User: The target is an ADF-H domain-containing protein from Agaricomycetes.

Target sequence: MSRTVDIPQELKTALRKFRFARRDAGHAALVVKINKQKLIMEEVEQYDDISIEDLAEELPENSPRYVLLSYELIHSDGRKSFPLVLLNWAPTSSEMGLLTLHASALIDFQNTADVSKVIEVRDGAEGLTKESIDQKLLHG

Starting binder: SAYLQALIRAFIRYTLEFMEREKREGVSREAPELTRRGLEMFQYWVNRSPEKLMEFLEGFLALVANQ

Structure prediction before any mutation:
Amino acid sequence: MSRTVDIPQELKTALRKFRFARRDAGHAALVVKINKQKLIMEEVEQYDDISIEDLAEELPENSPRYVLLSYELIHSDGRKSFPLVLLNWAPTSSEMGLLTLHASALIDFQNTADVSKVIEVRDGAEGLTKESIDQKLLHG
Amino acid sequence: SAYLQALIRAFIRYTLEFMEREKREGVSREAPELTRRGLEMFQYWVNRSPEKLMEFLEGFLALVANQ
Repeated sequence: MSRTVDIPQELKTALRKFRFARRDAGHAALVVKINKQKLIMEEVEQYDDISIEDLAEELPENSPRYVLLSYELIHSDGRKSFPLVLLNWAPTSSEMGLLTLHASALIDFQNTADVSKVIEVRDGAEGLTKESIDQKLLHG
Repeated sequence: SAYLQALIRAFIRYTLEFMEREKREGVSREAPELTRRGLEMFQYWVNRSPEKLMEFLEGFLALVANQ
């Protein structure tokens, strides 16, 4: 079975390194895009400590991204955990061809990143807030 | 299945060509509403039902091929 978009080995290595990195404070993110000319996934940026508000400002308004997020989740008893979440950044204002490619490769990326929790973000920066992520992670 | 993968690739190519035409000409000559609805159907079914996706892709690609 052939894939339309390839995930290069160097990106797989970066995803593994990100997954196993030690986390004790703050949010971290690895941002991935599809290069439509080469039909490969590419790392765009990695953030070792970034607020959700700043992350939302860094993400493009008109282009989709896969974002592997190590999220600092503070539970009601004050305990911290750092679940991995896939933010499916797919603003509805994105160009149709990019959204098609992005949608077609989402499951392959999710399986490669080995992440079970996916959060859909279609409304741009307004849709990506600490409150919205907390709600999805604490309520299921 | 190899057949469904070929349909998916055809749809991807169609939307990429639509995107390139829009970029080059500024305004698409095709029916933008039809293509937008097609994208929404693709986005919904591509990770949910291979059977529904295949039915959709067969119908959509046949429709745009006749225009």

All structures here are computed, and the effects on binding are estimates that no experiment has tested.

What does the binder change N47→I do?

Advisor: N47 lies in the binder's second helix, with unknown contacts because the starting design cannot be placed reliably on the target. The calculation is indifferent to the change, so the start remains the incumbent, the best design so far. With isoleucine the placement is still uncertain.

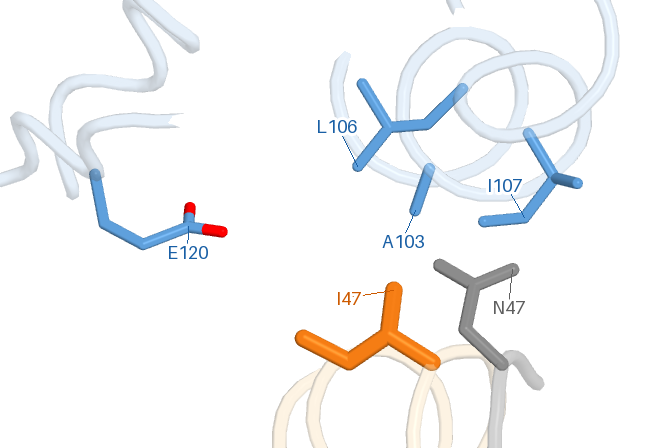
Binder change N47→I is shown with the old side chain in gray, the new one in orange, and target A103, L106 and I107 in blue. Dashes in these pictures mark polar contacts in a single prediction; some don't hold up in repeat predictions, and the text doesn't count them.

User: What about R9→S with T15→V?

Advisor: Both sit in the first helix, with no dependable contacts to describe. The pair is predicted to be harmless but no help, and is not kept. Removing a charge and a hydroxyl leaves the binding position unresolved.

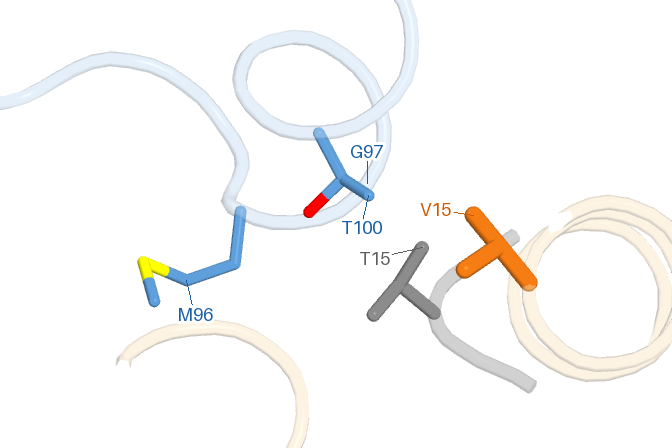
T15→V appears with target M96, G97 and T100.

User: And T15→W alone?

Advisor: The partners of binder T15 are still undefined. Tryptophan is disfavored by the calculation. Its bulk may be hard to accommodate, but no reliable complex is available to show that.

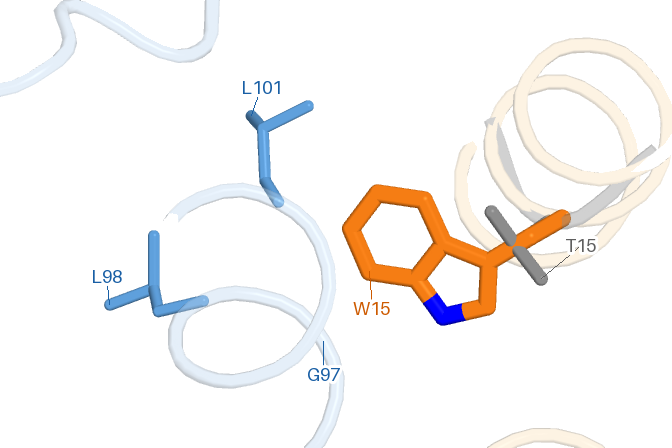
T15→W is shown near target G97, L98 and L101, with the old binder laid onto the new pose.

User: How do R9→P and N47→V fare together?

Advisor: Neither original residue has a known partner. This step is predicted to be harmful, and the placement stays uncertain. Proline may disrupt the first helix, although its effect is not separated from the valine's.

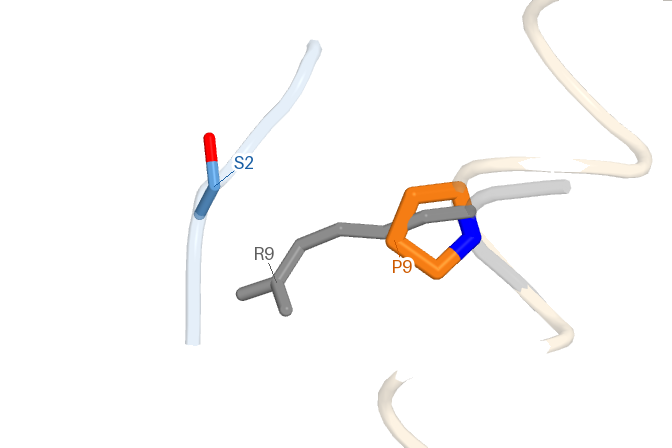
R9→P is shown near target S2, with the old binder laid onto the new pose.

User: What happens with M19→D?

Advisor: Binder M19, in the first helix, likewise has no assignable contacts. The calculation strongly favors aspartate, and this variant becomes the incumbent. The binder now takes a defined position, with its D19 lying against target E95 and M96 and hydrogen bonding to the backbone of M96 and G97. Those two residues begin a target helix, where exposed amide groups suit a carboxylate. That fit probably outweighs the nearby negative charge of target E95.

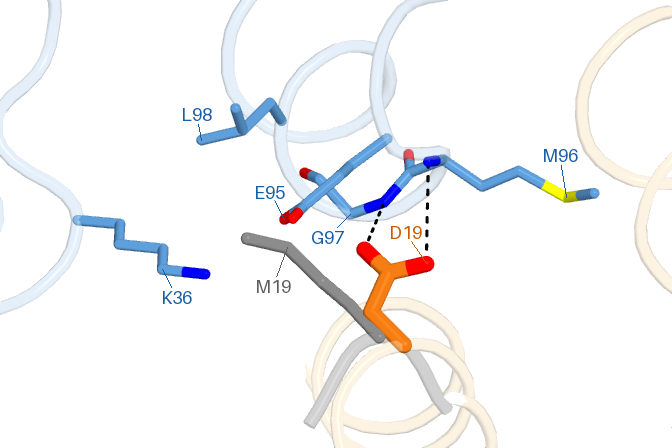
M19→D is drawn with target K36, E95, M96, G97 and L98.

User: From that incumbent, what do I12→R and R36→L do?

Advisor: Binder I12 rests against target T4, T100 and L101, while R36, on the binder's second helix, meets target M96. The pair is predicted to be very harmful. The defined placement disappears, plausibly because a charged arginine suits the isoleucine's largely nonpolar site poorly, though either change could contribute.

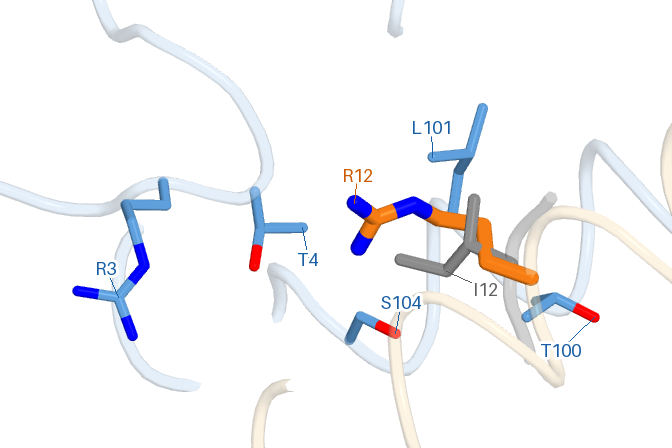
I12→R is shown among target T4, T100 and L101.

User: What about R9→G, F11→T and I12→E?

Advisor: Binder R9 hydrogen bonds to target S2, T4 and the backbone of R3. Binder F11 touches target T100, part of the patch that I12 covers. This step is heavily disfavored, and the binder no longer docks reliably. Stripping away polar and hydrophobic contacts while introducing a flexible glycine into a helix offers several possible causes.

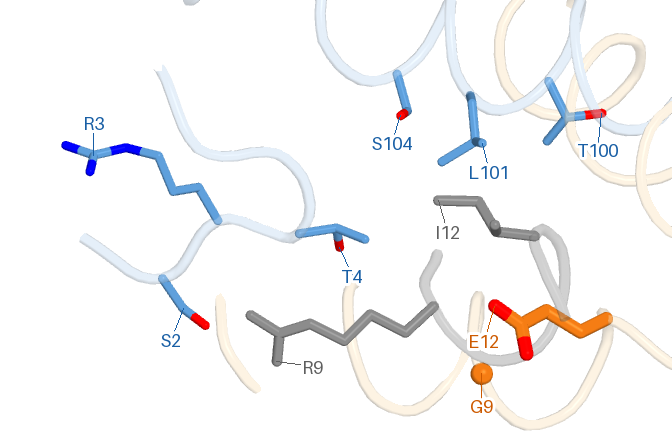
I12→E and R9→G appear near target S2, T4, T100 and L101, with the variant laid onto the earlier pose.

User: And F11→L with F18→W?

Advisor: These first-helix rings contact target T100 and M96, respectively. The calculation disfavors the pair. Both replacements keep those partners, but binder D19 and R36 lose their packing against target M96, and binder E20 loses a salt bridge to target K36. The altered sizes may unsettle the neighboring fit.

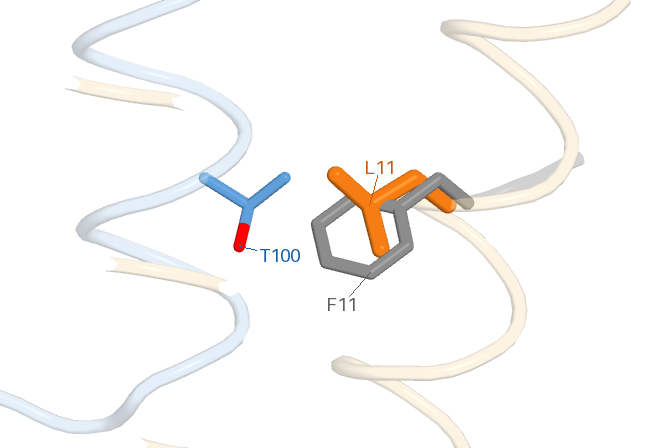
F11→L is shown beside target T100.

User: What comes of I8→H and F11→S?

Advisor: In the binder's first helix, I8 only grazes target S104, and F11 leans on target T100. The predicted harm is large. No dependable arrangement remains, perhaps because two polar replacements erode this helix's hydrophobic face.

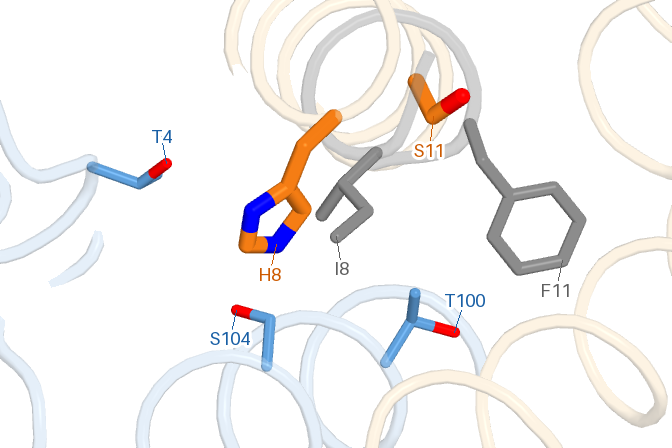
I8→H and F11→S are drawn with target T4, T100 and S104.

User: How does D19→N compare?

Advisor: Binder D19 holds the backbone of target M96 and G97. Asparagine is strongly disfavored. It only brushes target E95, the backbone bonds vanish, and so do the salt bridges from binder E20 to target K36 and binder K23 to target E95. Since the two side chains are similar in size, the carboxylate itself seems to matter.

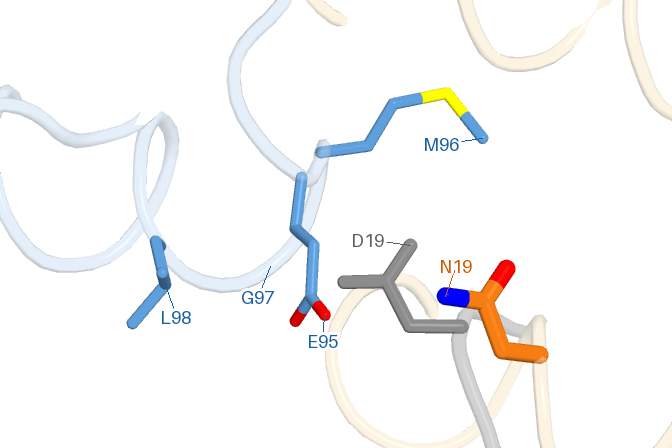
D19→N is shown with target E95, M96 and G97.

User: What about T15→Q with E20→D?

Advisor: Binder T15 nestles against target T100 and hydrogen bonds to it, while binder E20 pairs with target K36. Together the changes are predicted to be very harmful. Glutamine preserves the threonine's contacts, but the shorter aspartate finds no lasting partner. Binder D19 gains a bond to the backbone of target L98 yet loses packing against M96, and binder V46 leaves target A103. Shorter reach and a disturbed fit may both count.

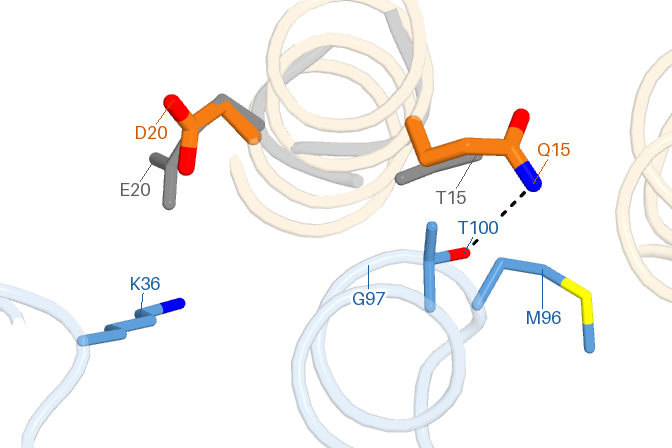
T15→Q and E20→D appear with target K36, M96, G97 and T100.

User: And D19→L?

Advisor: This again replaces the aspartate bonded to the start of the target helix. The calculation strongly disfavors it, and the placement becomes uncertain. Leucine, like the original methionine, has no carboxylate to offer those backbone amides, which likely explains the result.

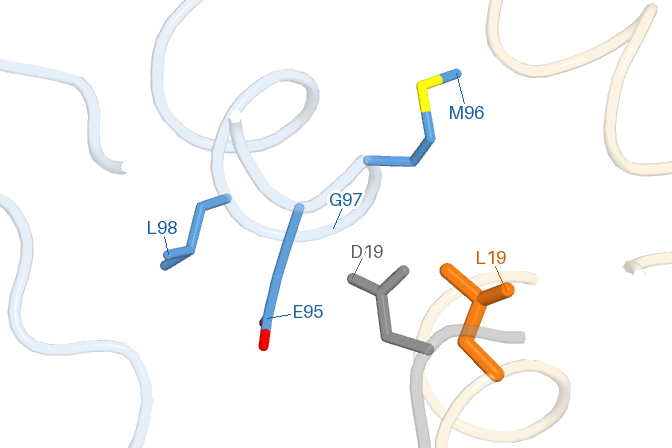
D19→L is drawn near target E95, M96 and G97.

User: What does V46→I do?

Advisor: V46, in the binder's second helix, sits against target A103. The change is predicted to be harmless, with no gain, so the incumbent stays. Isoleucine makes the same contact, suggesting room for an extra methyl group but little reward for it.

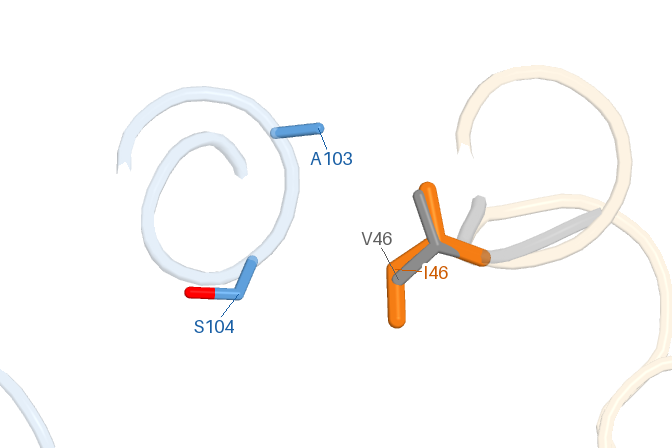
V46→I is shown beside target A103 and S104.

User: How about R9→N with F42→Q?

Advisor: Binder R9 bonds to target S2, R3 and T4, and F42, in the binder's second helix, spans target T100, A103 and S104. This pair is sharply disfavored. The asparagine bonds only to target T4, and the glutamine meets only A103. The binder shifts, pulling its L39 off target M96 and T100 and its V46 off A103. Both helices probably lose support.

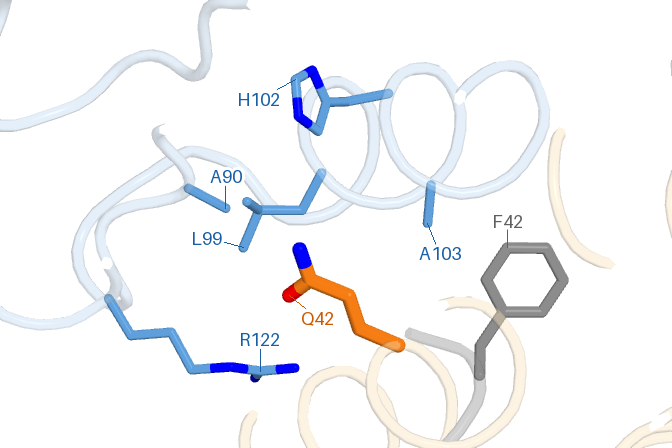
F42→Q is shown near target L99, A103 and R122, with the old binder laid onto the new pose.

User: What do L16→N and Q43→L do?

Advisor: Binder L16 lies on target G97 and L101, while binder Q43 skims target L99 and A103. The step is disfavored by the calculation. Asparagine hydrogen bonds to target K36 instead, and leucine only grazes target L99, A103 and R122. Binder T15 and N47 gain contacts, but binder I12, L39 and F42 each lose some packing, which may outweigh those gains.

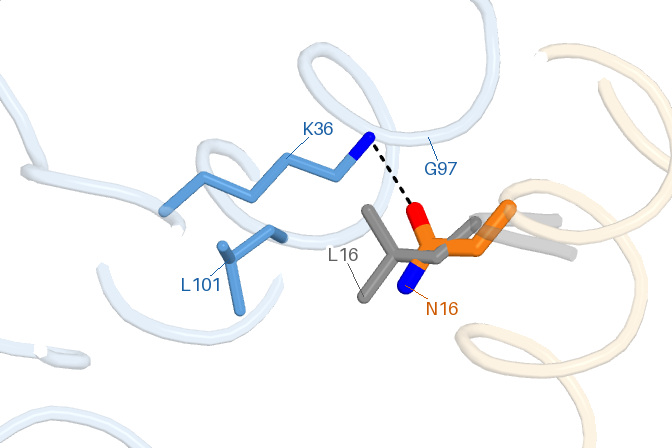
L16→N is drawn with target K36, G97 and L101.

User: What if R9→W, L39→K and F42→Q come together?

Advisor: Binder R9 bonds near the target's N-terminus, binder L39 covers target M96, L99 and T100, and binder F42 spans target T100, A103 and S104. The combination is predicted to be very harmful. In a shifted pose, tryptophan touches target T4 and the target's own L39. Lysine meets target L99 and bonds to the backbone of T92 and S94, while glutamine meets target A103 and bonds to R122. Binder D19, T35 and R36 all lose packing against target M96, so the new contacts apparently fail to replace the old fit.

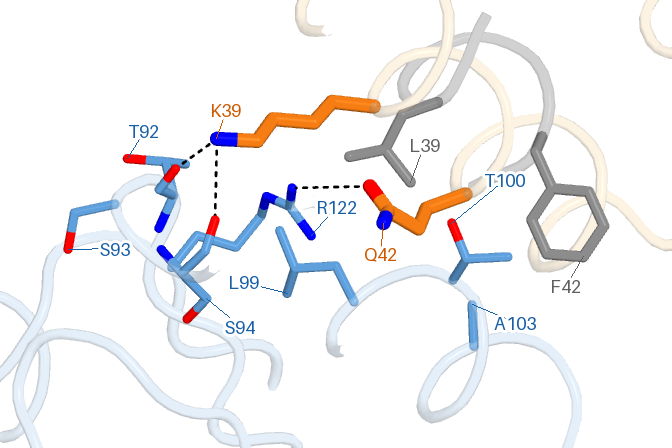
L39→K and F42→Q appear with target T92, S94, L99, A103 and R122.

User: And L39→V with N47→V?

Advisor: Binder L39 rests on target M96, L99 and T100, and binder N47 on target I107. The pair is predicted to be helpful, and both changes enter the incumbent. Binder V39 keeps target M96 and L99, binder V47 stays on target I107, and binder T15 now reaches target M96. A smaller residue at 39 may ease the fit, and valine may suit the nonpolar I107, but neither effect is isolated.

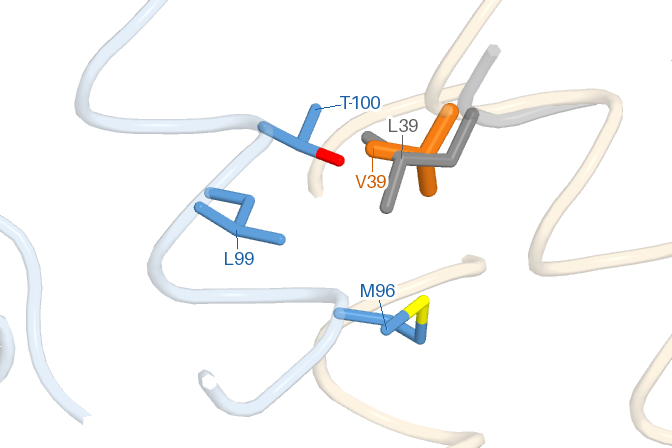
L39→V is shown with target M96, L99 and T100.

User: How do F11→L, V39→T and F42→Y fare?

Advisor: Binder F11 meets target T100, binder V39 meets target M96 and L99, and binder F42 covers target T100, A103 and S104. The calculation strongly disfavors this step. Leucine and tyrosine retain their partners, but threonine only brushes target M96 and T100, and binder T15 slips off target M96. Added hydroxyls may suit this surface poorly, though F11→L also belongs to an earlier disfavored pair.

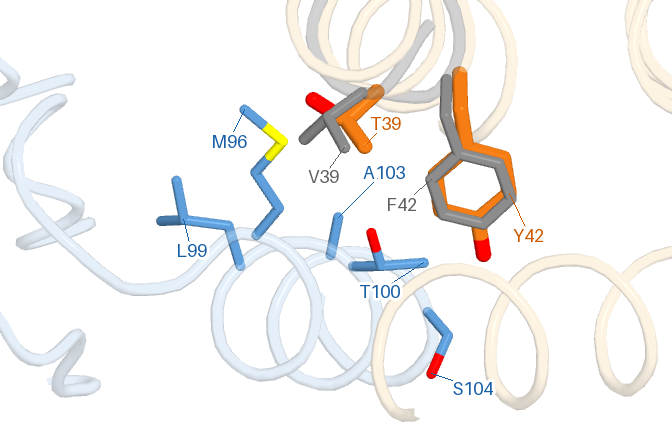
F42→Y and V39→T are drawn with target M96, L99, T100, A103 and S104.

User: What about L16→F, A31→S and P32→I?

Advisor: Binder L16 now touches only target G97, while A31 and P32, in the binder's second helix, have no lasting target partners. The calculation favors the trio, which becomes the incumbent. Phenylalanine spreads across target K36, G97 and L101, isoleucine grazes target M96, and serine stays unengaged. Binder R36 gains a bond to the backbone of target T92, while binder E20 loses its salt bridge. The broader ring and the removal of a helical proline could both contribute.

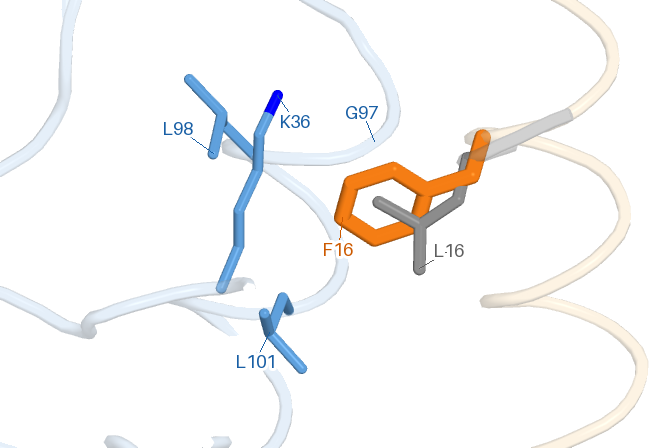
L16→F is shown with target K36, G97, L98 and L101.

User: Which design ranks best overall, and what does this target want?

Advisor: The best carries L16→F, M19→D, A31→S, P32→I, L39→V and N47→V. It is strongly favored over the start and has a confidently predicted interface.

Final binder: SAYLQALIRAFIRYTFEFDEREKREGVSRESIELTRRGVEMFQYWVVRSPEKLMEFLEGFLALVANQ

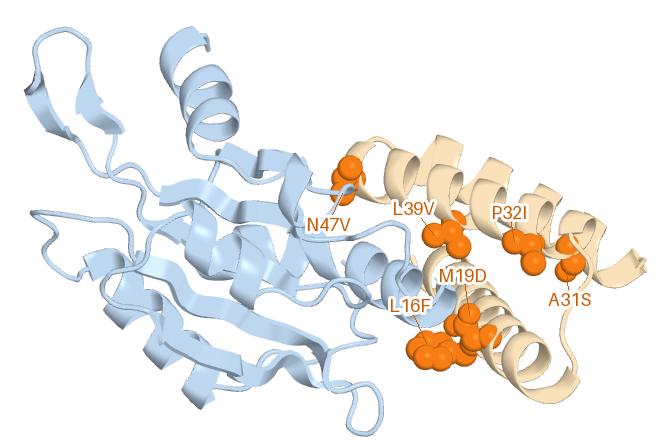
The final complex shows the target in pale blue and the binder in pale orange, with side chains that differ from the start as orange spheres.

The predictions favor two binder helices against the target helix from M96 to I107. The clearest preference is aspartate at binder position 19, bonding to the backbone of target M96 and G97; methionine, asparagine and leucine all rank far lower.

Around it, the favored binder face is mostly hydrophobic: aromatic F11, F16, F18 and F42 and aliphatic I12, V39, V46 and V47, with isoleucine tolerated at 46. Polar support comes from binder T15, K23, R36 and Q43, which pair with target T100, E95, T92 and R122, respectively.

The predictions argue against charged or strongly polar replacements on the hydrophobic face, larger residues at binder position 15, and proline or glycine at position 9, though most of that evidence comes from combined changes.